Redesigning an antibody against an HPt domain-containing protein

The surface covered by this antibody was almost entirely helical. Its target, an HPt domain-containing protein from Bacteroidota, presented arginines, histidines and acidic side chains there, interspersed with leucines, a phenylalanine and a tryptophan. The binder was an Fv, made of the variable domains of a heavy chain (HC) and a light chain (LC).

Target sequence: MTLKSKLDFRYLETMAAGDPKTIKTLLEGLRSELRDDLPRARLLLQAKDWAGLERFCHHFKSTLSFSGHAALVAANESLWKIAKQQGKSSTDTDALLKKMEQYANLVTQEVNRLLKNS

Starting antibody: VH: EVQLQQSGPELEKPGASVKISCMASGYTVTDYEMNWVKQSNGKSLEWIGNIDFSLGAGRYNQKFKDKATLTVDKSSSTAYMQLKSLTSEDSAVYYCAREYYEDDGPSYLDYWGQGTSVTVSS VL: DIVMTQSPATLSVTPGDRVSLSCRASQSVAERLHWYQQKSHESPRLLIKYFSQSGIPSRFSGSGSGSDFTLSINSVEPEDVGVYYCQNHHLFLLTFGSGTKLEIK

All structures and outcomes here were computed, with no binding measurements behind them. Each mutant was built on the best design so far, called the working design, and compared with it. Antibody residues carry an HC or LC label, and unlabelled residues belong to the target. Numbering runs sequentially along each chain and follows no antibody scheme.

1. HC D52T changed an aspartate in CDR-H2, the second heavy-chain binding loop, that formed a salt bridge with the target's Arg55. The predicted effect on binding was unfavorable. Threonine found no steady partner, and HC Glu33 also stopped resting against Arg55. The likely cost was giving up a charge pair with nothing to replace it.

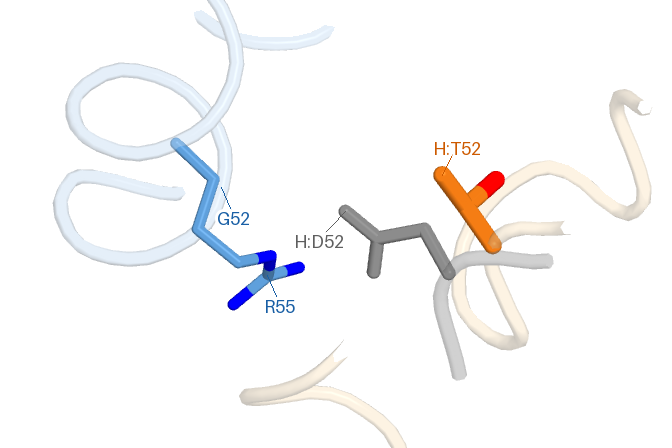
HC D52T near Gly52 and Arg55, with the old side chain in gray, the new one in orange and target residues in blue. The close-ups each come from a single predicted structure, whose polar contacts are dashed; the text goes by what most predictions agree on, which may be fewer bonds.

2. HC L55M altered a CDR-H2 leucine that lay against Arg40, Leu43 and Leu44. Versus the working design, this mutant was predicted to be the weaker binder. Of those partners, methionine kept only Leu44. Both side chains are hydrophobic, so branched leucine probably fitted the patch better than a flexible, unbranched chain.

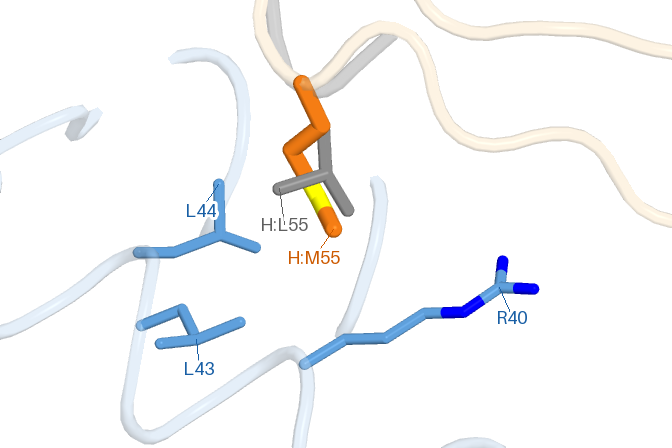
HC L55M beside the target's Arg40, Leu43 and Leu44.

3. HC A57L enlarged a CDR-H2 alanine that only grazed Arg40. The mutant was expected to bind more strongly, and it became the working design. The new leucine settled against Arg40 and Leu44, while HC Leu55 traded Arg40 for Ala47 and HC Arg59 leaned onto Arg40. Arginine has a hydrocarbon stem beneath its charged tip, and together with Leu44 this apparently offered a greasy surface that alanine was too short to cover.

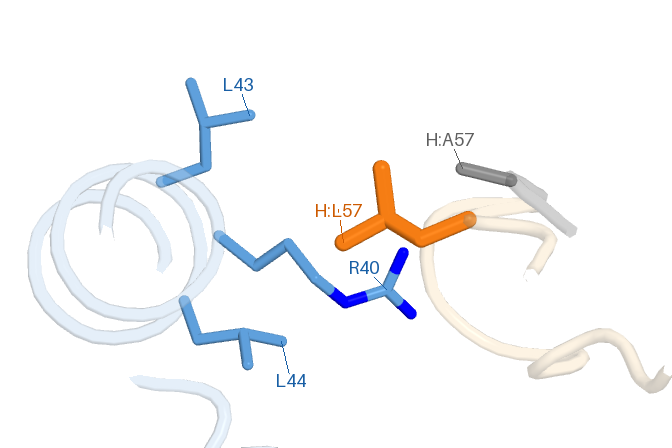
HC A57L with the target's Arg40, Leu43 and Leu44.

4. HC D31L+S54L replaced two polar residues. HC Asp31 in CDR-H1 made a backbone hydrogen bond to Arg55, and HC Ser54 in CDR-H2 hydrogen-bonded to Asp49. Modeling suggested that the binder lost a great deal of affinity. The mutant could not be placed reliably on the target, so no contacts were available to explain the loss, and neither change could be blamed individually.

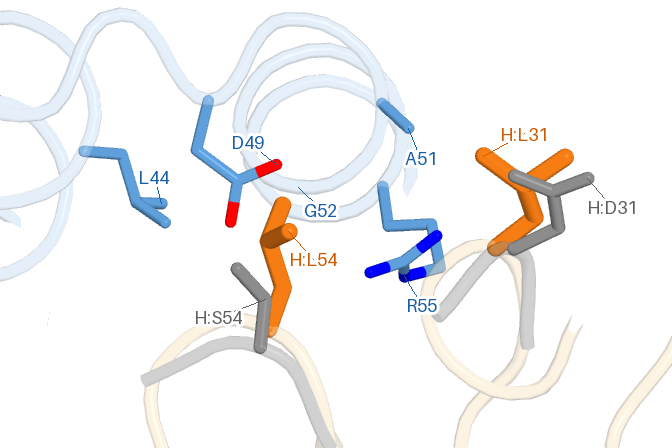
HC D31L+S54L laid onto the earlier design's pose, with the target's Leu44, Asp49, Ala51, Gly52 and Arg55.

5. HC D103Q removed the charge from a CDR-H3 aspartate that was paired with Lys84. In the prediction, this seemed to hurt binding. Glutamine lay against Trp80 instead, and neighboring HC Asp104 lost its salt bridge to Lys61. The new contacts, including one between LC Val29 and Met15, presumably did not repay the weaker attraction to the lysines.

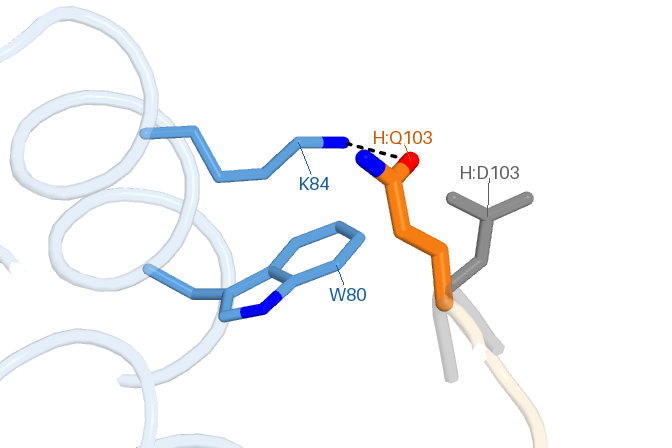
HC D103Q near the target's Trp80 and Lys84.

6. HC D52Y returned to the CDR-H2 aspartate, which in the current working design sat close to the like-charged Asp49. The computed verdict on binding was favorable, and the change was carried forward. Tyrosine made contact with Leu44, Asp49 and Gly52, and hydrogen-bonded to Asp49 and the Gly52 backbone. Nearby hydrogen bonds shifted too, with HC Glu99 taking over from HC Thr30 as a backbone partner of Arg55. Relief of repulsion may have helped, but threonine had also removed the charge, in the earlier setting, without benefit. Tyrosine's reach and hydrogen bonding were the likelier advantage.

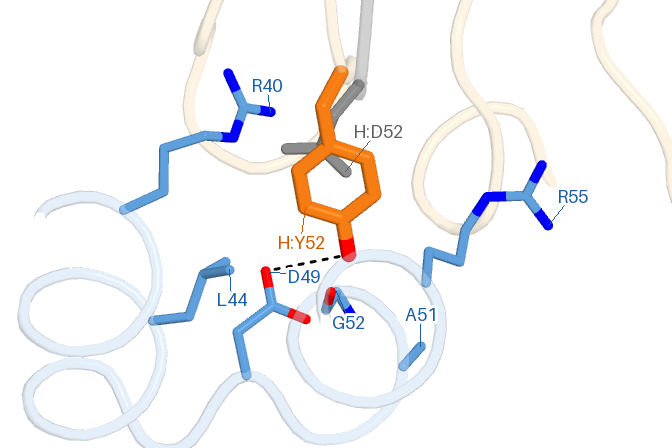
HC D52Y among the target's Arg40, Leu44, Asp49, Gly52 and Arg55.

7. HC S107T added a methyl group to a CDR-H3 serine at the fringe of His58. The mutant was predicted to bind about as well as the working design and was not adopted. Threonine stayed just as peripheral, probably leaving the methyl little to do.

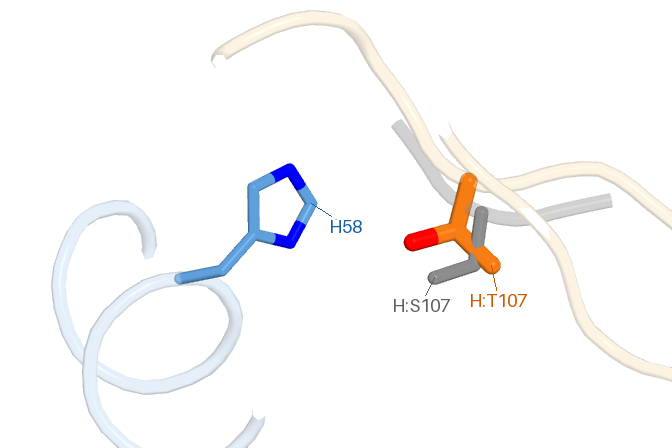
HC S107T next to the target's His58.

8. HC E33Q+G58D changed two loops. HC Glu33 in CDR-H1 lay along Arg55 and formed a salt bridge with it, while HC Gly58 in CDR-H2 made a backbone hydrogen bond to Arg40. The mutant was expected to bind far more weakly than the working design. Glutamine still touched Arg55 but lacked the salt bridge, and aspartate preserved the bond to Arg40. Backbone hydrogen bonds from HC Leu57 to Arg40 and from HC Glu99 to Arg55 disappeared. The missing charge pair or the loss of glycine's flexibility could have been responsible, but neither change was tried alone.

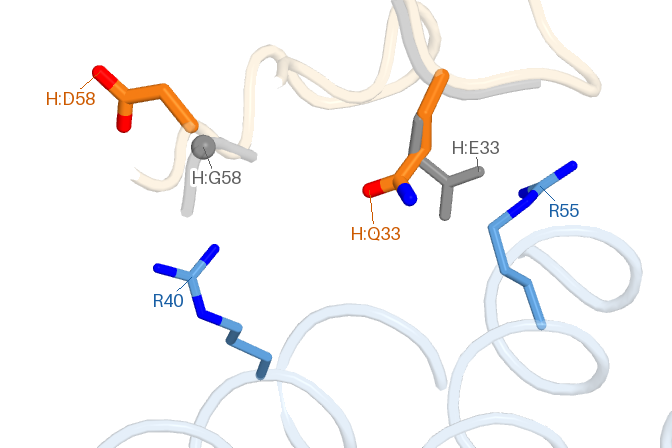
HC E33Q+G58D with the target's Arg40 and Arg55.

9. HC D104E lengthened a CDR-H3 aspartate that formed a salt bridge with Lys61. According to the model, the binder lost affinity. Glutamate kept that bridge, and HC Asp103 gained one to Lys84, so the contacts did not explain the result.

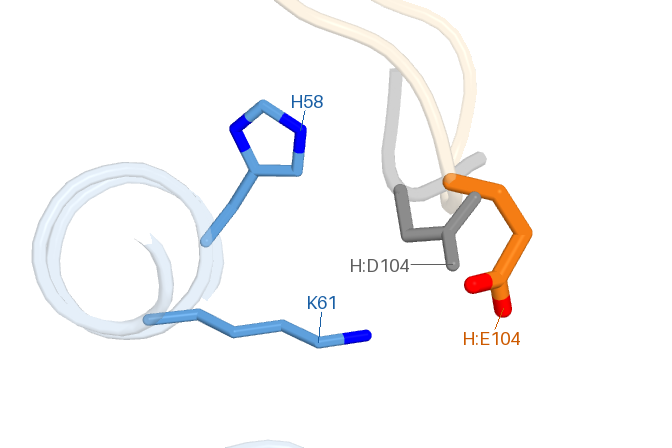
HC D104E near the target's His58 and Lys61.

10. HC L57S put a small polar residue in place of the CDR-H2 leucine, which covered Arg40 and Leu44 and made a backbone hydrogen bond to Arg40. The change appeared to hurt predicted binding badly. Serine hardly reached Arg40, HC Leu55 left Ala47, and HC Arg59 no longer leaned on Arg40. Taken with the original alanine, this suggested that hydrophobic bulk here both covered the target and supported neighboring contacts.

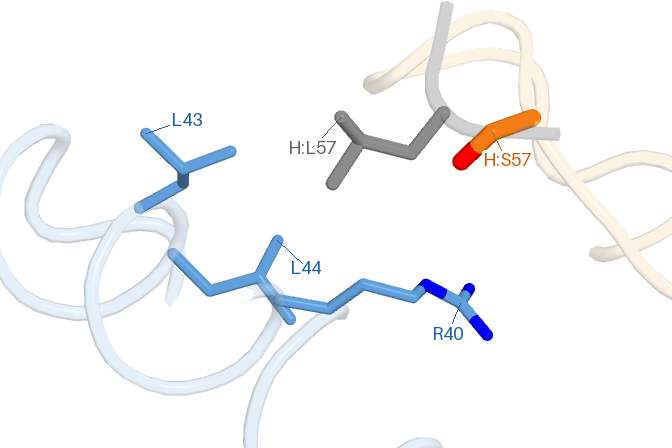
HC L57S beside the target's Arg40, Leu43 and Leu44.

11. HC S54G+S107T removed the CDR-H2 serine that hydrogen-bonded to Asp49 and repeated the CDR-H3 change near His58. The predicted effect was favorable, and both changes entered the working design. Glycine only brushed Asp49 and threonine only brushed His58, but in CDR-H1, HC Asp31 now met Ala51 and HC Tyr32 met Arg55. Since HC S107T alone had been neutral, the gain probably came from the glycine or from the combination. A smaller, more flexible residue may have let the adjacent loop settle against the target.

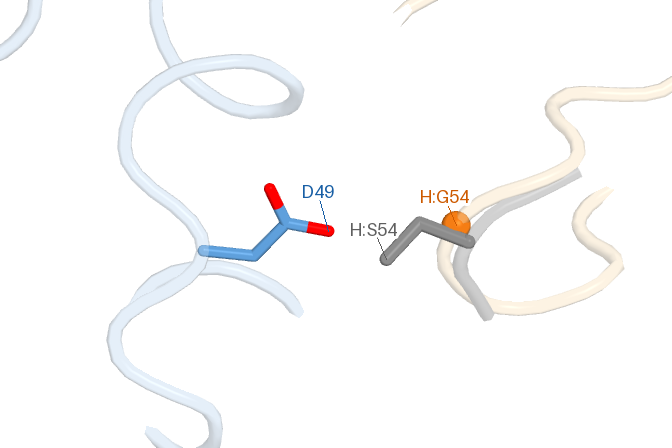
HC S54G next to the target's Asp49.

12. HC E99D shortened a CDR-H3 glutamate that made a backbone hydrogen bond to Arg55. The mutant was modeled as about an equally good binder, so glutamate stayed. Aspartate formed a salt bridge with Arg55, while HC Glu33 switched its own bridge from Arg55 to Arg40 and HC Tyr101 gained a hydrogen bond to Glu54. The exchange of partners seemed to come out roughly even.

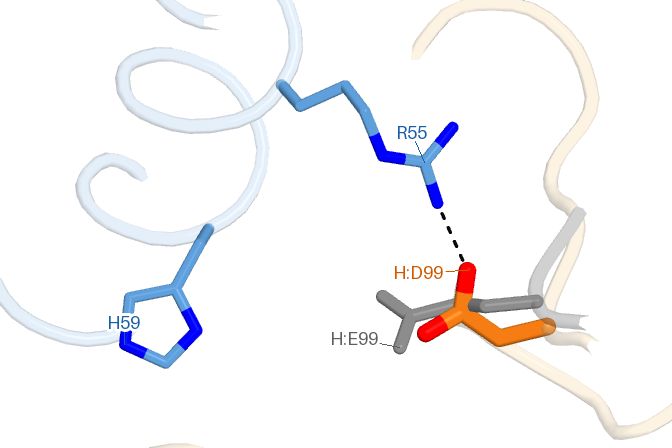
HC E99D with the target's Arg55 and His59.

13. HC D104G deleted the side chain of the CDR-H3 aspartate, which by now rested against Trp80. Binding was expected to be weaker than that of the working design. Glycine lost Trp80 and only skimmed His58, while HC Asp103 gained a bridge to Lys84 but also approached the like-charged Glu54. With glutamate also disfavored, aspartate's particular size and shape may have suited this loop.

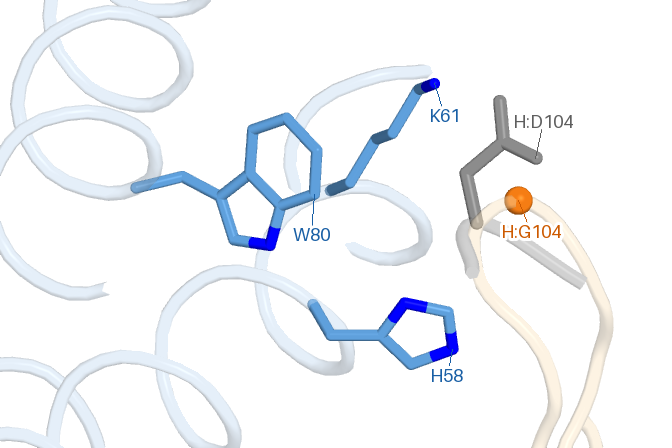
HC D104G near the target's His58, Lys61 and Trp80.

14. LC L91E introduced a negative charge into CDR-L3, where leucine lay against Phe66. Modeling pointed to a large loss of affinity. Glutamate touched Glu33, Ser62, Thr63 and Phe66 and made a backbone hydrogen bond to Ser62, but its charge sat close to that of the target's Glu33. Repulsion, and the cost of drawing a charged group out of water, probably outweighed the added contacts.

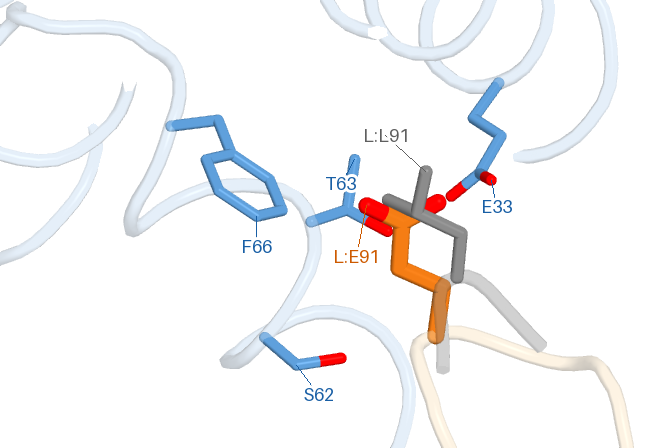
LC L91E among the target's Glu33, Ser62, Thr63 and Phe66.

15. HC Y101I exchanged a CDR-H3 tyrosine lying against Arg55 and His58 for a branched aliphatic residue. This looked very damaging to predicted binding. Isoleucine touched the same residues, but HC Glu33 lost its salt bridge to Arg55, HC Asp31 left Ala51, and HC Asp103 came near Glu54. New hydrogen bonds from CDR-H1 to Arg55 and His59 did not make up the difference. The flat ring may have fitted against arginine and histidine in a way that organized the surrounding contacts.

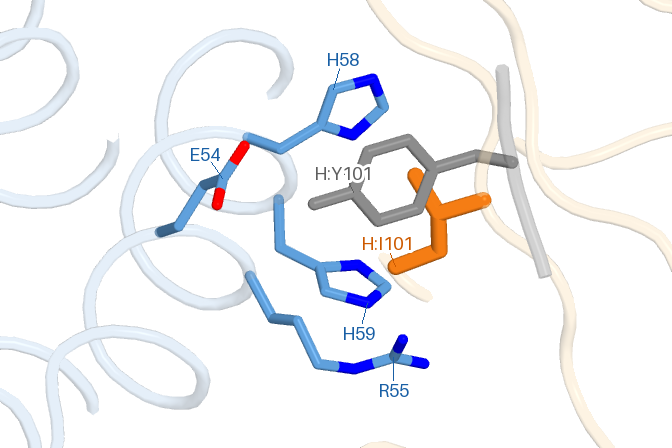
HC Y101I with the target's Glu54, Arg55, His58 and His59.

16. LC L91K put a positive charge in place of the CDR-L3 leucine beside Phe66. The computed effect on binding was strongly unfavorable. Lysine kept contact with Phe66, formed a salt bridge with the target's Glu33 and made a backbone hydrogen bond to Ser62, while LC Phe92 lost contact with that glutamate. Both charges had now fared badly, so repulsion alone was an unlikely explanation. The position more probably called for a nonpolar side chain.

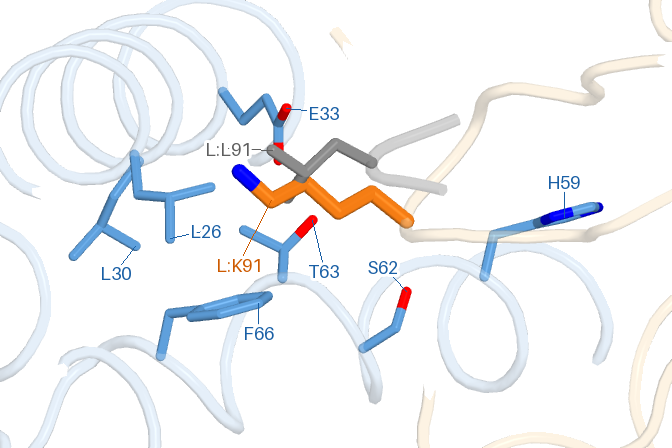
LC L91K among target residues including Leu26, Leu30, Glu33, Ser62 and Phe66.

17. HC Y100F removed the hydroxyl from a CDR-H3 tyrosine in only marginal contact with Arg55. The mutant was predicted to bind on par with the working design and was not kept. Phenylalanine was similarly marginal, suggesting that the hydroxyl contributed little. A new hydrogen bond from HC Arg59 to His59 brought no evident gain.

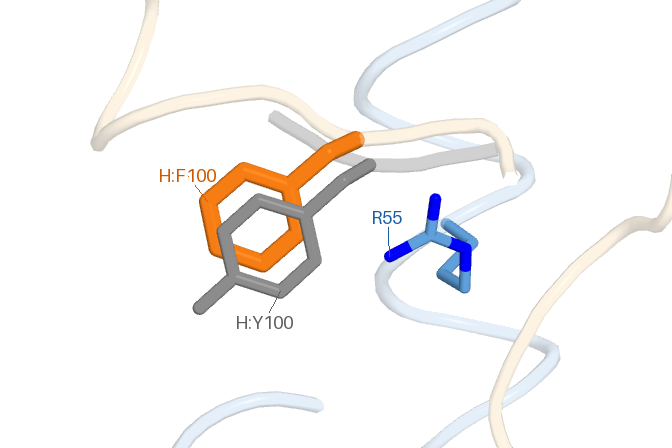
HC Y100F next to the target's Arg55.

The best design overall was mutant 11, which carried HC D52Y+S54G+A57L+S107T and an unchanged light chain. It was predicted to be a far better binder than the starting antibody, and its interface was modeled with confidence.

Final antibody: VH: EVQLQQSGPELEKPGASVKISCMASGYTVTDYEMNWVKQSNGKSLEWIGNIYFGLGLGRYNQKFKDKATLTVDKSSSTAYMQLKSLTSEDSAVYYCAREYYEDDGPTYLDYWGQGTSVTVSS VL: DIVMTQSPATLSVTPGDRVSLSCRASQSVAERLHWYQQKSHESPRLLIKYFSQSGIPSRFSGSGSGSDFTLSINSVEPEDVGVYYCQNHHLFLLTFGSGTKLEIK

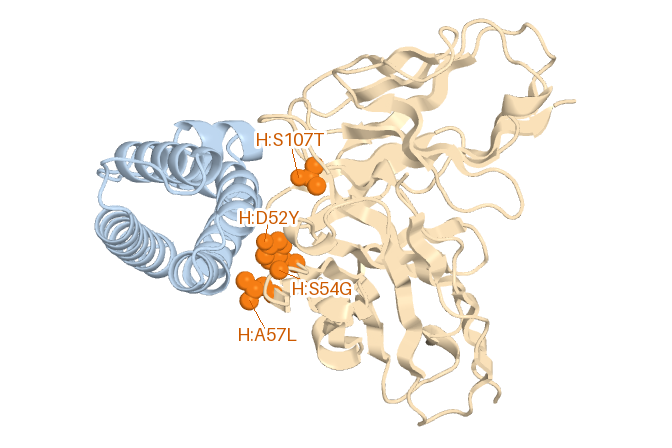
The whole final complex, with the target in pale blue, the binder in pale orange and side chains that differ from the start as orange spheres.

Against this target, the predictions favored substantial, mostly hydrophobic side chains in CDR-H2, over the stretch from Arg40 to Gly52. HC Leu55 and HC Leu57 shared Leu44, and HC Tyr52 joined them while hydrogen-bonding to Asp49 and Gly52. Glycine at HC 54, accompanied by threonine at HC 107, suited this arrangement. Around Arg55 and His58, the preferred design kept the aromatic HC Tyr101, along with the acidic HC Glu33, whose role was never tested alone. Aspartates were favored at HC 103 and HC 104, near Lys61, Trp80 and Lys84, as was the nonpolar LC Leu91 against Phe66. Conservative changes at HC 99, HC 100 and HC 107 mattered little on their own.

The predictions argued most strongly against either charge at LC 91, serine at HC 57, isoleucine at HC 101, and the pairs HC D31L+S54L and HC E33Q+G58D. They also disfavored threonine at HC 52 and methionine at HC 55. An extra salt bridge was no guarantee of improvement, and the clearest predicted gains came from covering the surface around Leu44 with side chains of suitable size and shape.